# Minibinder mutations against a Rubrobacter xylanophilus MarR regulator

The target is a MarR family transcriptional regulator from Rubrobacter xylanophilus.

Target sequence: MSDRDERRDELLAELDRRAREFNAQAVMFSQAVAGRLGINATDLQCVNILSQMGPMTVGRLAEVTGLTAGAITGVVDRLESAGYARRERDPEDRRRVIVSLTLGDGGRGISPMFDAIRRASAELYSGYTDEELALILDFFAKAVPVLREQTVRLREGTPGGADPSPQP

Starting minibinder: MELDFRAFQEFWEAFREGRPDARERAREILRAQGLDDAEVARVEAEIRRYPSLFGYGLLFVYAYAEDLLRERRR

Folding the sequences together gives this model.
């Protein structure tokens, strides 16, 4: 085994250790953000999805999140109660319910709560050159689709949790 | 009068492109939603304060913009 192979193995092991730490901390950070908003972490995940993809039906939201329809109903109830979302009838099909973000009264004061976080993140990024930031960006751009694909495969392999589509 | 989130997302994406023509189109999106020129300038300034919040920047600037509209309606 070459000296380069040993160094690469050590680097990959350290990357794995740091990724595990980051993943755990990212969950705790998301929970703290949700707590400041008066919702839980699953609710915030749905807020993030609605912010990225726009208004959608309850069924579509369940599909994208992988949550049951009952769990999504609970999420939407809490988001409406907190003032972060609303249900509307689909104007094209009044039997369908569309969930959309609204941060009206519920969103007041969010901005000032995150000033310290903004400064901390700016300080973090200031420690990198533009080339280093571009490399980090490239990593995330490639890693997210890989993780998404593996997430789908893990759900398809769950005997009691999902109904896998038949193979053609 | 509420700020449509889809329109705000279009504003956000156009503004972050950085070209002068894209930024003017972005400002027109916010004006069409009912913000005046001073409010548009305040939203733009807020975007510059939030280069990243670990992925939450768009959500929080949207909340800020919606608050501006609510304050004027009082």
């Amino acid at each position: 085994m070459s000296d380069r192979d040993e160094r690469r193995d050590e680097l990959l092991a350290e990357l794995d250790r740091r990724a595990r730490e980051f993943n755990a901390q990212a969950v705790m950070f998301s929970q703290a953000v949700a707590g400041r908003l008066g919702i839980n972490a699953t609710d915030l995940q749905c807020v993030n999805i609605l912010s990225q993809m726009g208004p959608m039906t309850v069924g579509r939201l369940a599909e994208v999140t992988g949550l049951t329809a009952g769990a999504i109903t609970g999420v939407v109830d809490r988001l409406e109660s907190a003032g972060y979302a609303r249900r509307e009838r689909d104007p094209e099909d009044r039997r369908r319910v569309i969930v959309s973000l609204t941060l009206g009264d519920g969103g007041r004061g969010i901005s000032p709560m995150f000033d310290a976080i903004r400064r901390a993140s700016a300080e973090l990024y200031s420690g990198y050159t533009d080339e280093e930031l571009a490399l980090i960006l490239d990593f995330f751009a490639k890693a997210v689709p890989v993780l998404r694909e593996q997430t789908v495969r893990l759900r398809e392999g769950t005997p009691g949790g999902a109904d896998p589509s038949p193979q053609p | 009068m509420e700020l449509d989130f889809r329109a705000f997302q279009e504003f956000w994406e156009a503004f972050r492109e950085g070209r002068p023509d894209a930024r003017e189109r972005a400002r027109e999106i916010l004006r069409a939603q009912g913000l005046d020129d001073a409010e548009v300038a305040r939203v733009e300034a807020e975007i510059r304060r939030y280069p990243s919040l670990f992925g939450y920047g768009l959500l929080f600037v949207y909340a800020y913009a919606e608050d501006l509209l609510r304050e004027r309606r009082r």

All structures and binding effects here are computed rather than measured, and may be mistaken.

## Helix 1 and the target's P55 loop

For the binder mutant F5I/R6N/Q9R/L58P, we'd expect stronger binding than for the starting design, which has no reliable docked position. In helix 1, I5 lies against target S51, G54 and P55, N6 touches P55, and R9 contacts target Q52 and hydrogen-bonds to the M53 backbone. P58, in helix 4, also meets target Q52. No single mutation can be credited, and all four carry forward as the reference, the best design so far.

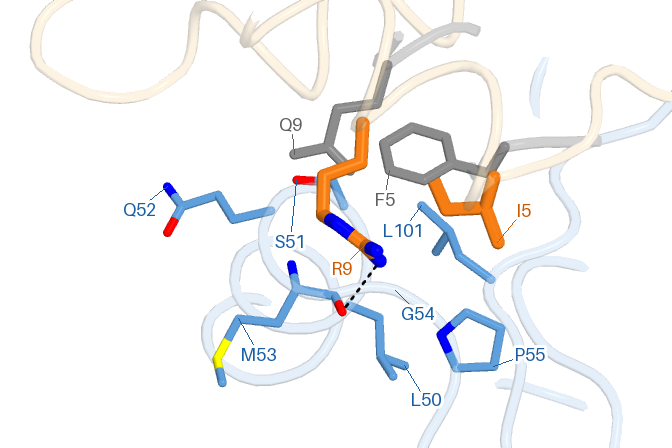
F5I and Q9R near target S51 to P55, with old side chains gray, new ones orange and target residues blue. Dashes in these pictures mark polar contacts in a single prediction; a bond that most other predictions lack is treated as absent in the text.

It would seem that I5L leaves predicted affinity lower. I5 rests on target S51, G54 and P55, whereas the leucine mutant has no well-defined placement. The side chains differ only in branching, so local fit may matter in this background. I5 stays.

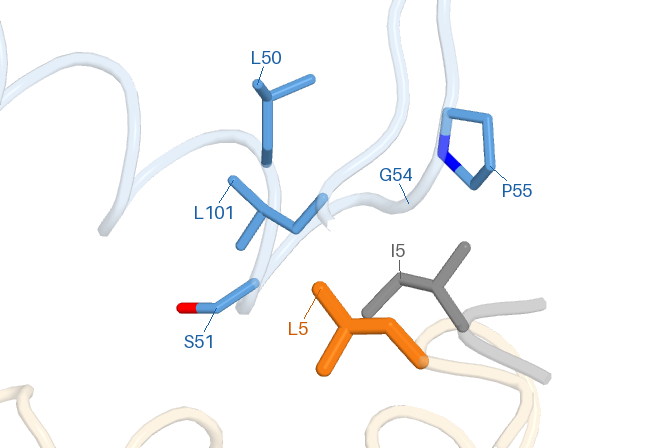
I5L beside target L50, S51, G54, P55 and L101.

## The central loop and helix 4

Modeling suggests that, upon R49D, the binder loses affinity. R49, in the loop before helix 4, only grazes target A122, and so faint a contact does not explain why the mutant fails to dock convincingly. The reference keeps R49.

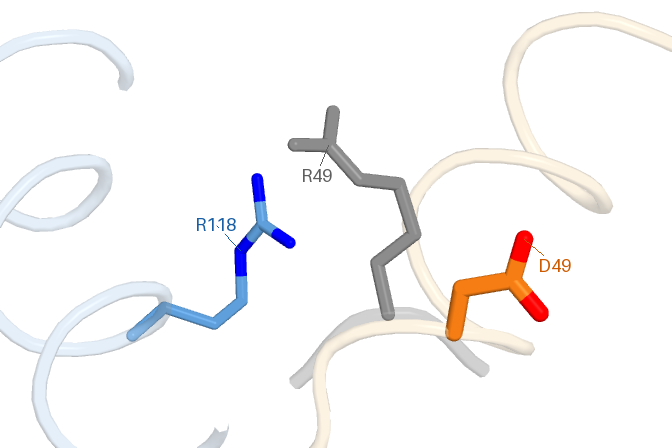
R49D with target R118.

For I5L/R70T, we'd expect much weaker binding than the reference's, and the docking becomes uncertain. In helix 4, R70 hydrogen-bonds to the backbone of target G104, although it lies near the like-charged target R108. Threonine's shorter reach may add to the cost already seen for I5L. Neither mutation is kept.

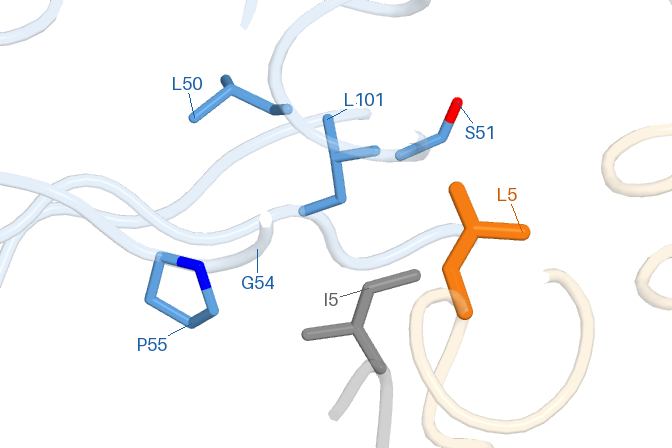
I5L with target L50, S51, G54, P55 and L101.

Y50D/L53G/P58L/R70H appears to leave predicted affinity far lower, with no dependable complex. In the reference, loop residues Y50 and L53 lie against target R118, and L53 also meets F114. Aspartate and glycine offer much less nonpolar surface, but P58's contact with target Q52 and R70's hydrogen bond are also at stake, so the cause is unresolved. The set is dropped.

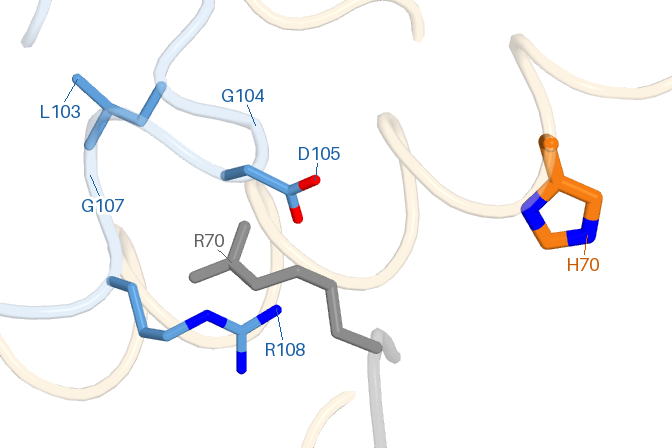
R70H, overlaid on the earlier design's pose, near target L103, G104, D105, G107 and R108.

Upon Y56A/A63K, the modeled binder loses much of its affinity and has no settled position. Y56 spans target F29, V33, L44, N48 and F114, a largely hydrophobic patch that alanine could hardly cover. A63 sits against target I110, where a long, charged lysine may fit poorly. Either could be responsible, and the reference stands.

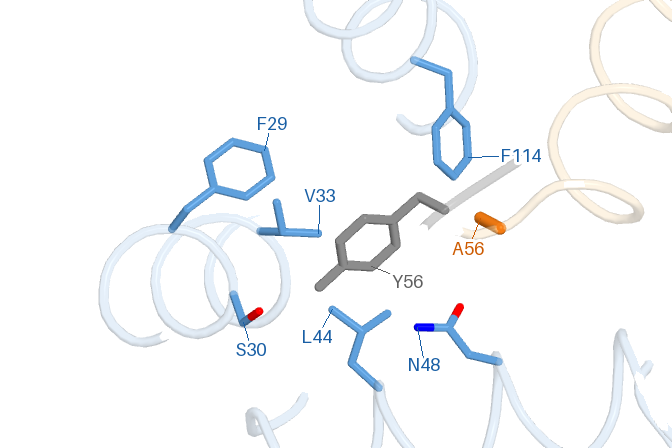
Y56A among target F29, S30, V33, L44, N48 and F114.

## Around target L103 and R118

For E66N, we'd expect binding to be stronger than the reference's. In helix 4, E66 brushes target L103 and G104, and N66 brushes only L103, which explains little. Elsewhere, binder E2 trades a salt bridge with target R86 for a hydrogen bond to the L103 backbone, and binder A63 gains target S111. Binder I5 and R9 lose contact with target S51 and Q52, respectively. The benefit may come from this small repositioning, and N66 joins the reference.

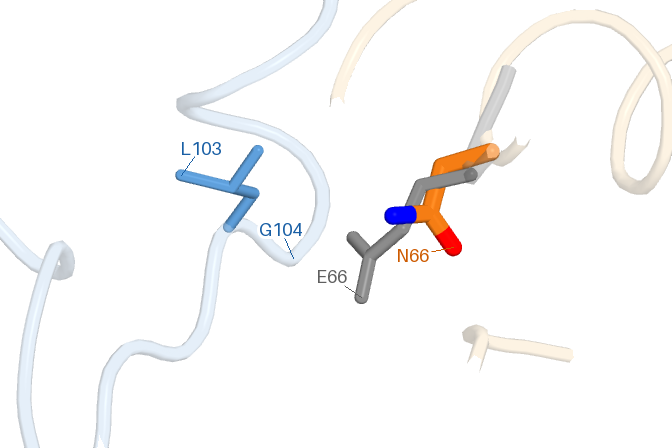
E66N beside target L103 and G104.

It would seem that E46Q/Y50F/L59Y/Y62W lowers predicted affinity, leaving the binding mode unclear. Glutamine cannot keep the salt bridge from E46, in helix 3, to target R118, and Y50 loses its hydroxyl beside target R118, R119 and A122. Larger rings might also crowd helix 4, where L59 meets target V47 and I110 and Y62 meets target L101 and L103. These effects cannot be separated, and nothing is kept.

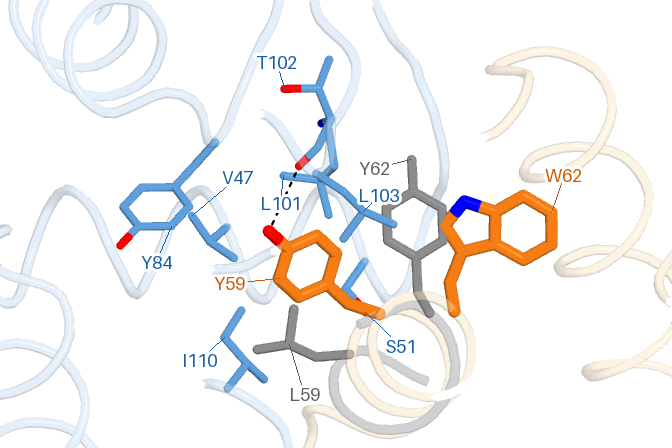
L59Y and Y62W near target V47, S51, L101, L103 and I110.

Modeling suggests that, upon E2R/E46Q/Y50E/F54R, the binder loses a great deal of affinity and no longer docks reliably. E2 hydrogen-bonds to target T102 and the L103 backbone, and E46 pairs with target R118. Y50 lies along target R118, R119 and A122, while F54 touches target I117. Removing the salt bridge and replacing aromatic contacts with charges could both hurt. The reference is unchanged.

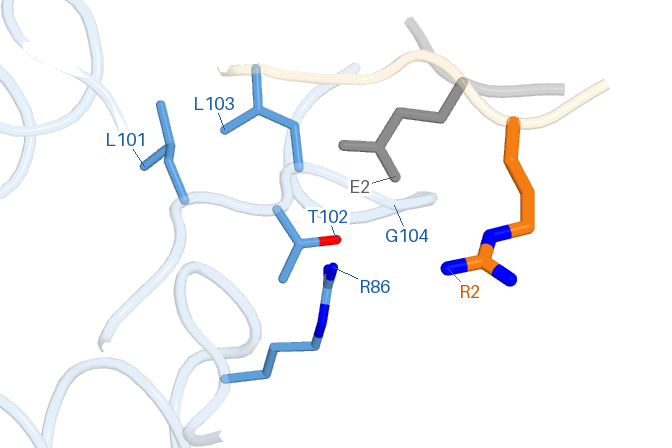
E2R, overlaid on the earlier design's pose, near target R86 and L101 to G104.

## Helix 1 and target L50 to P55

For I5L/N6A, we'd expect stronger binding than the reference's. I5 touches target P55 and L101, and L5 keeps these while reaching L50, G54 and S100. A6 retains N6's contact with target P55, and binder Y62 gains a hydrogen bond to the target's L101 backbone. Since I5L alone was unfavorable earlier, leucine's value probably depends on context, perhaps the smaller A6 or the intervening E66N. Both mutations carry forward.

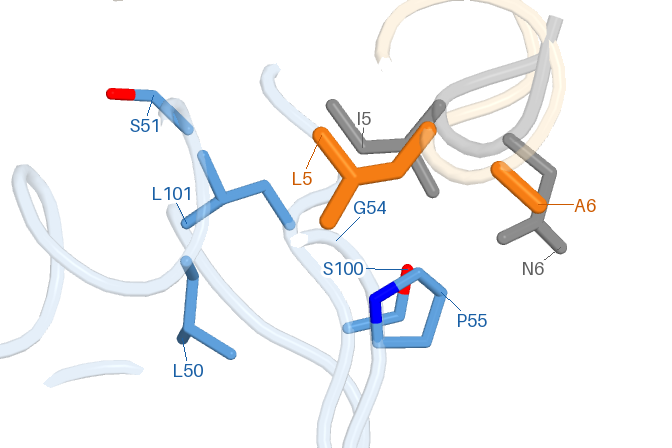
I5L and N6A near target L50, G54, P55, S100 and L101.

R9L/A63G seems to leave predicted affinity far lower, without a credible docked arrangement. R9 lies along target M53 and G54 and hydrogen-bonds to the M53 backbone, which a leucine side chain cannot do. Glycine removes the methyl group that A63 sets against target I110 and S111, and may loosen helix 4. Both are discarded, with their shares of the loss unknown.

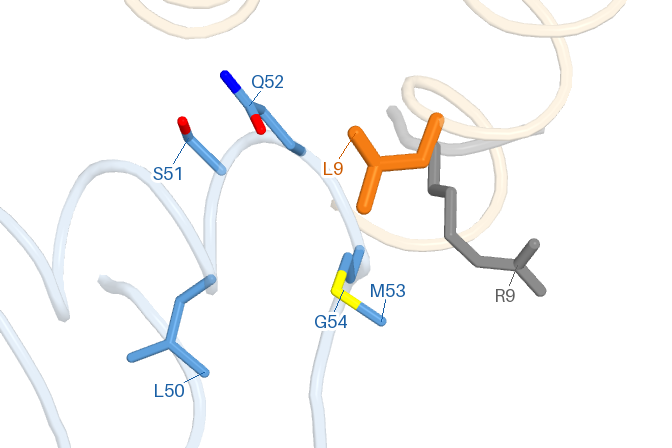
R9L beside target L50 to G54.

## The contact face of helix 4

Upon R70T alone, the modeled binder loses affinity. The hydrogen bond to target G104's backbone disappears, and T70 merely skims target R108. In the loop, binder L53 lets go of target I117 and R118 and replaces binder S52 against target Y125. Relief from the neighboring positive charge apparently does not repay these losses, so R70 stays.

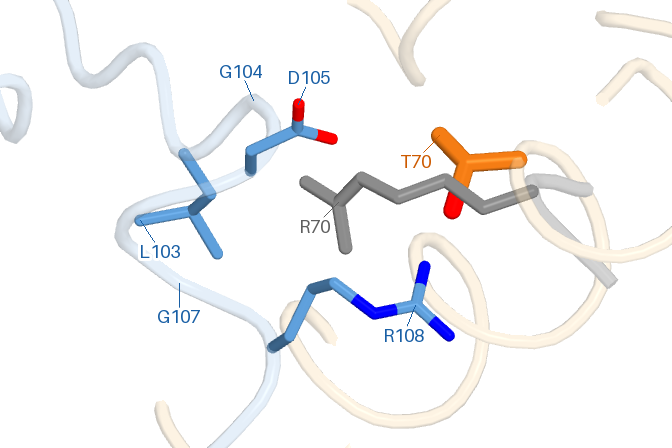
R70T near target L103, G104, D105, G107 and R108.

For L59F/A63G, we'd expect binding far weaker than the reference's, and the binder's placement is uncertain. L59 nestles among target V47, I110 and F114, where a rigid ring may be too bulky, and position 63 again loses its methyl against target I110 and S111. A63G has accompanied large predicted losses with different partners, which makes it suspect without isolating it. Neither is retained.

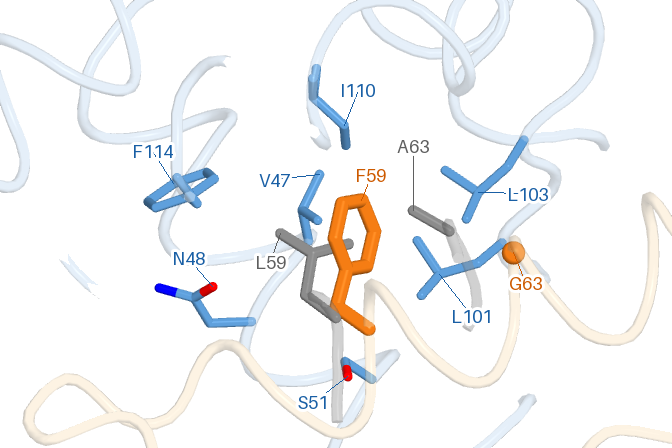
L59F and A63G near target V47, S51, I110 and F114.

It would seem that Y56L leaves predicted affinity lower. Leucine still meets target F29 and F114 but no longer reaches V33, L44 or N48. Binder S52 also loses target Y125, and binder L53 loses target I117 and R118. The patch seems to need tyrosine's size as well as hydrophobicity, consistent with the earlier mutant containing Y56A. Y56 remains.

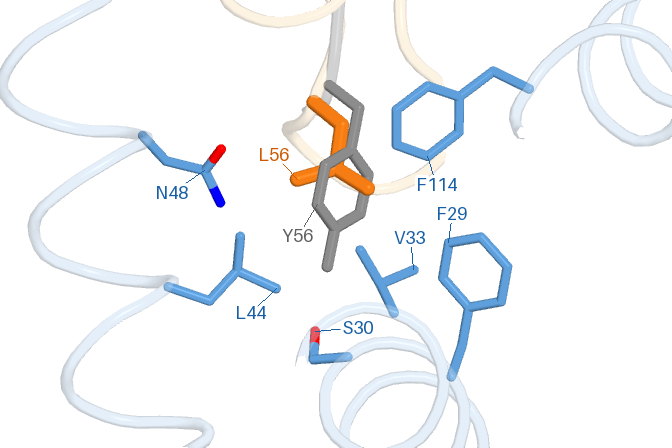
Y56L among target F29, S30, V33, L44, N48 and F114.

## Target D115, R118 and the binder's loops

Modeling suggests that, upon R49D/F60K, the binder gains affinity. F60 lies against target S111, F114 and R118. K60 stays on S111 and F114 and adds hydrogen bonding to S111 and a salt bridge to target D115, despite R118's positive charge nearby. D49 touches target R118 and removes R49's likely repulsion. Meanwhile, binder R9 shifts its hydrogen bonding from the target's M53 backbone to that of S51 and Q52. R49D alone was unfavorable on an earlier reference, so K60 or the changed background may be decisive. Both are adopted.

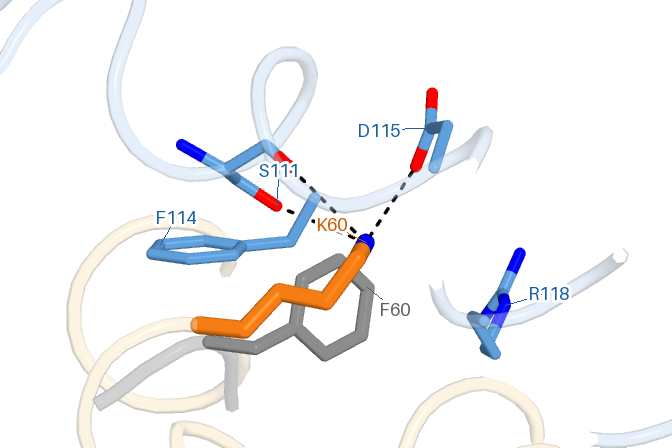
F60K near target S111, F114, D115 and R118.

For E2Y/Y50P/F54M, we'd expect binding to be stronger than the reference's. Y2 gives up E2's hydrogen bonds to target T102 and G104, but still touches T102 and now lies against R86 and hydrogen-bonds to it. P50 rests on target A122, whereas Y50 only grazed R118. M54 keeps F54's contacts with target A26, F29 and I117, losing F22. Binder D49 also gains a salt bridge to target R118. Proline may help shape the loop, but no mutation is isolated. All three are kept.

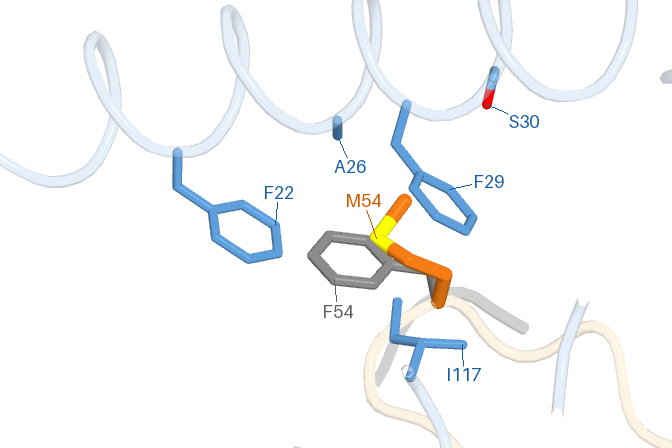
F54M near target F22, A26, F29, S30 and I117.

## The whole interface

The E2Y/Y50P/F54M mutant is the best design overall, with a confidently modeled interface and much stronger predicted binding than the start.

Final minibinder: MYLDLAAFREFWEAFREGRPDARERAREILRAQGLDDAEVARVEAEIRDPPSLMGYGPLKVYAYANDLLRERRR

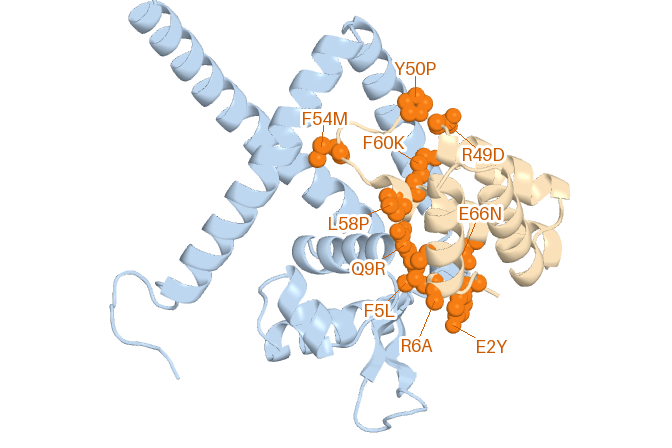
The final complex, with the target pale blue, the binder pale orange and side chains that differ from the start as orange spheres.

The predictions favor a hydrophobic center built on binder helix 4. It has a large aromatic at 56 over target F29, L44 and F114, leucine at 59 against target V47 and I110, and alanine at 63 beside target I110 and S111. Binder Y62 covers target L101 and L103, while L53 and M54 extend the nonpolar surface toward target F22, A26 and I117. In helix 1, L5 paired with a small A6 suits the target's P55 loop.

Around this center, the models favor long arginines at binder positions 9 and 70 that reach target backbone, and neutral asparagine over glutamate at 66. The best design also sets K60 against target D115, acidic E46 and D49 against target R118, Y2 against target R86 and P50 against target A122, although support for these comes from combined mutations.

The predictions argue against shortening binder Y56 or R70. Less certainly, they disfavor larger rings at 59 and 62, glycine or lysine at 63, and loss of the charge at 9 or 46. Leucine at 5 and aspartate at 49 are favored only in combination with other changes, so both need reassessing in any new background.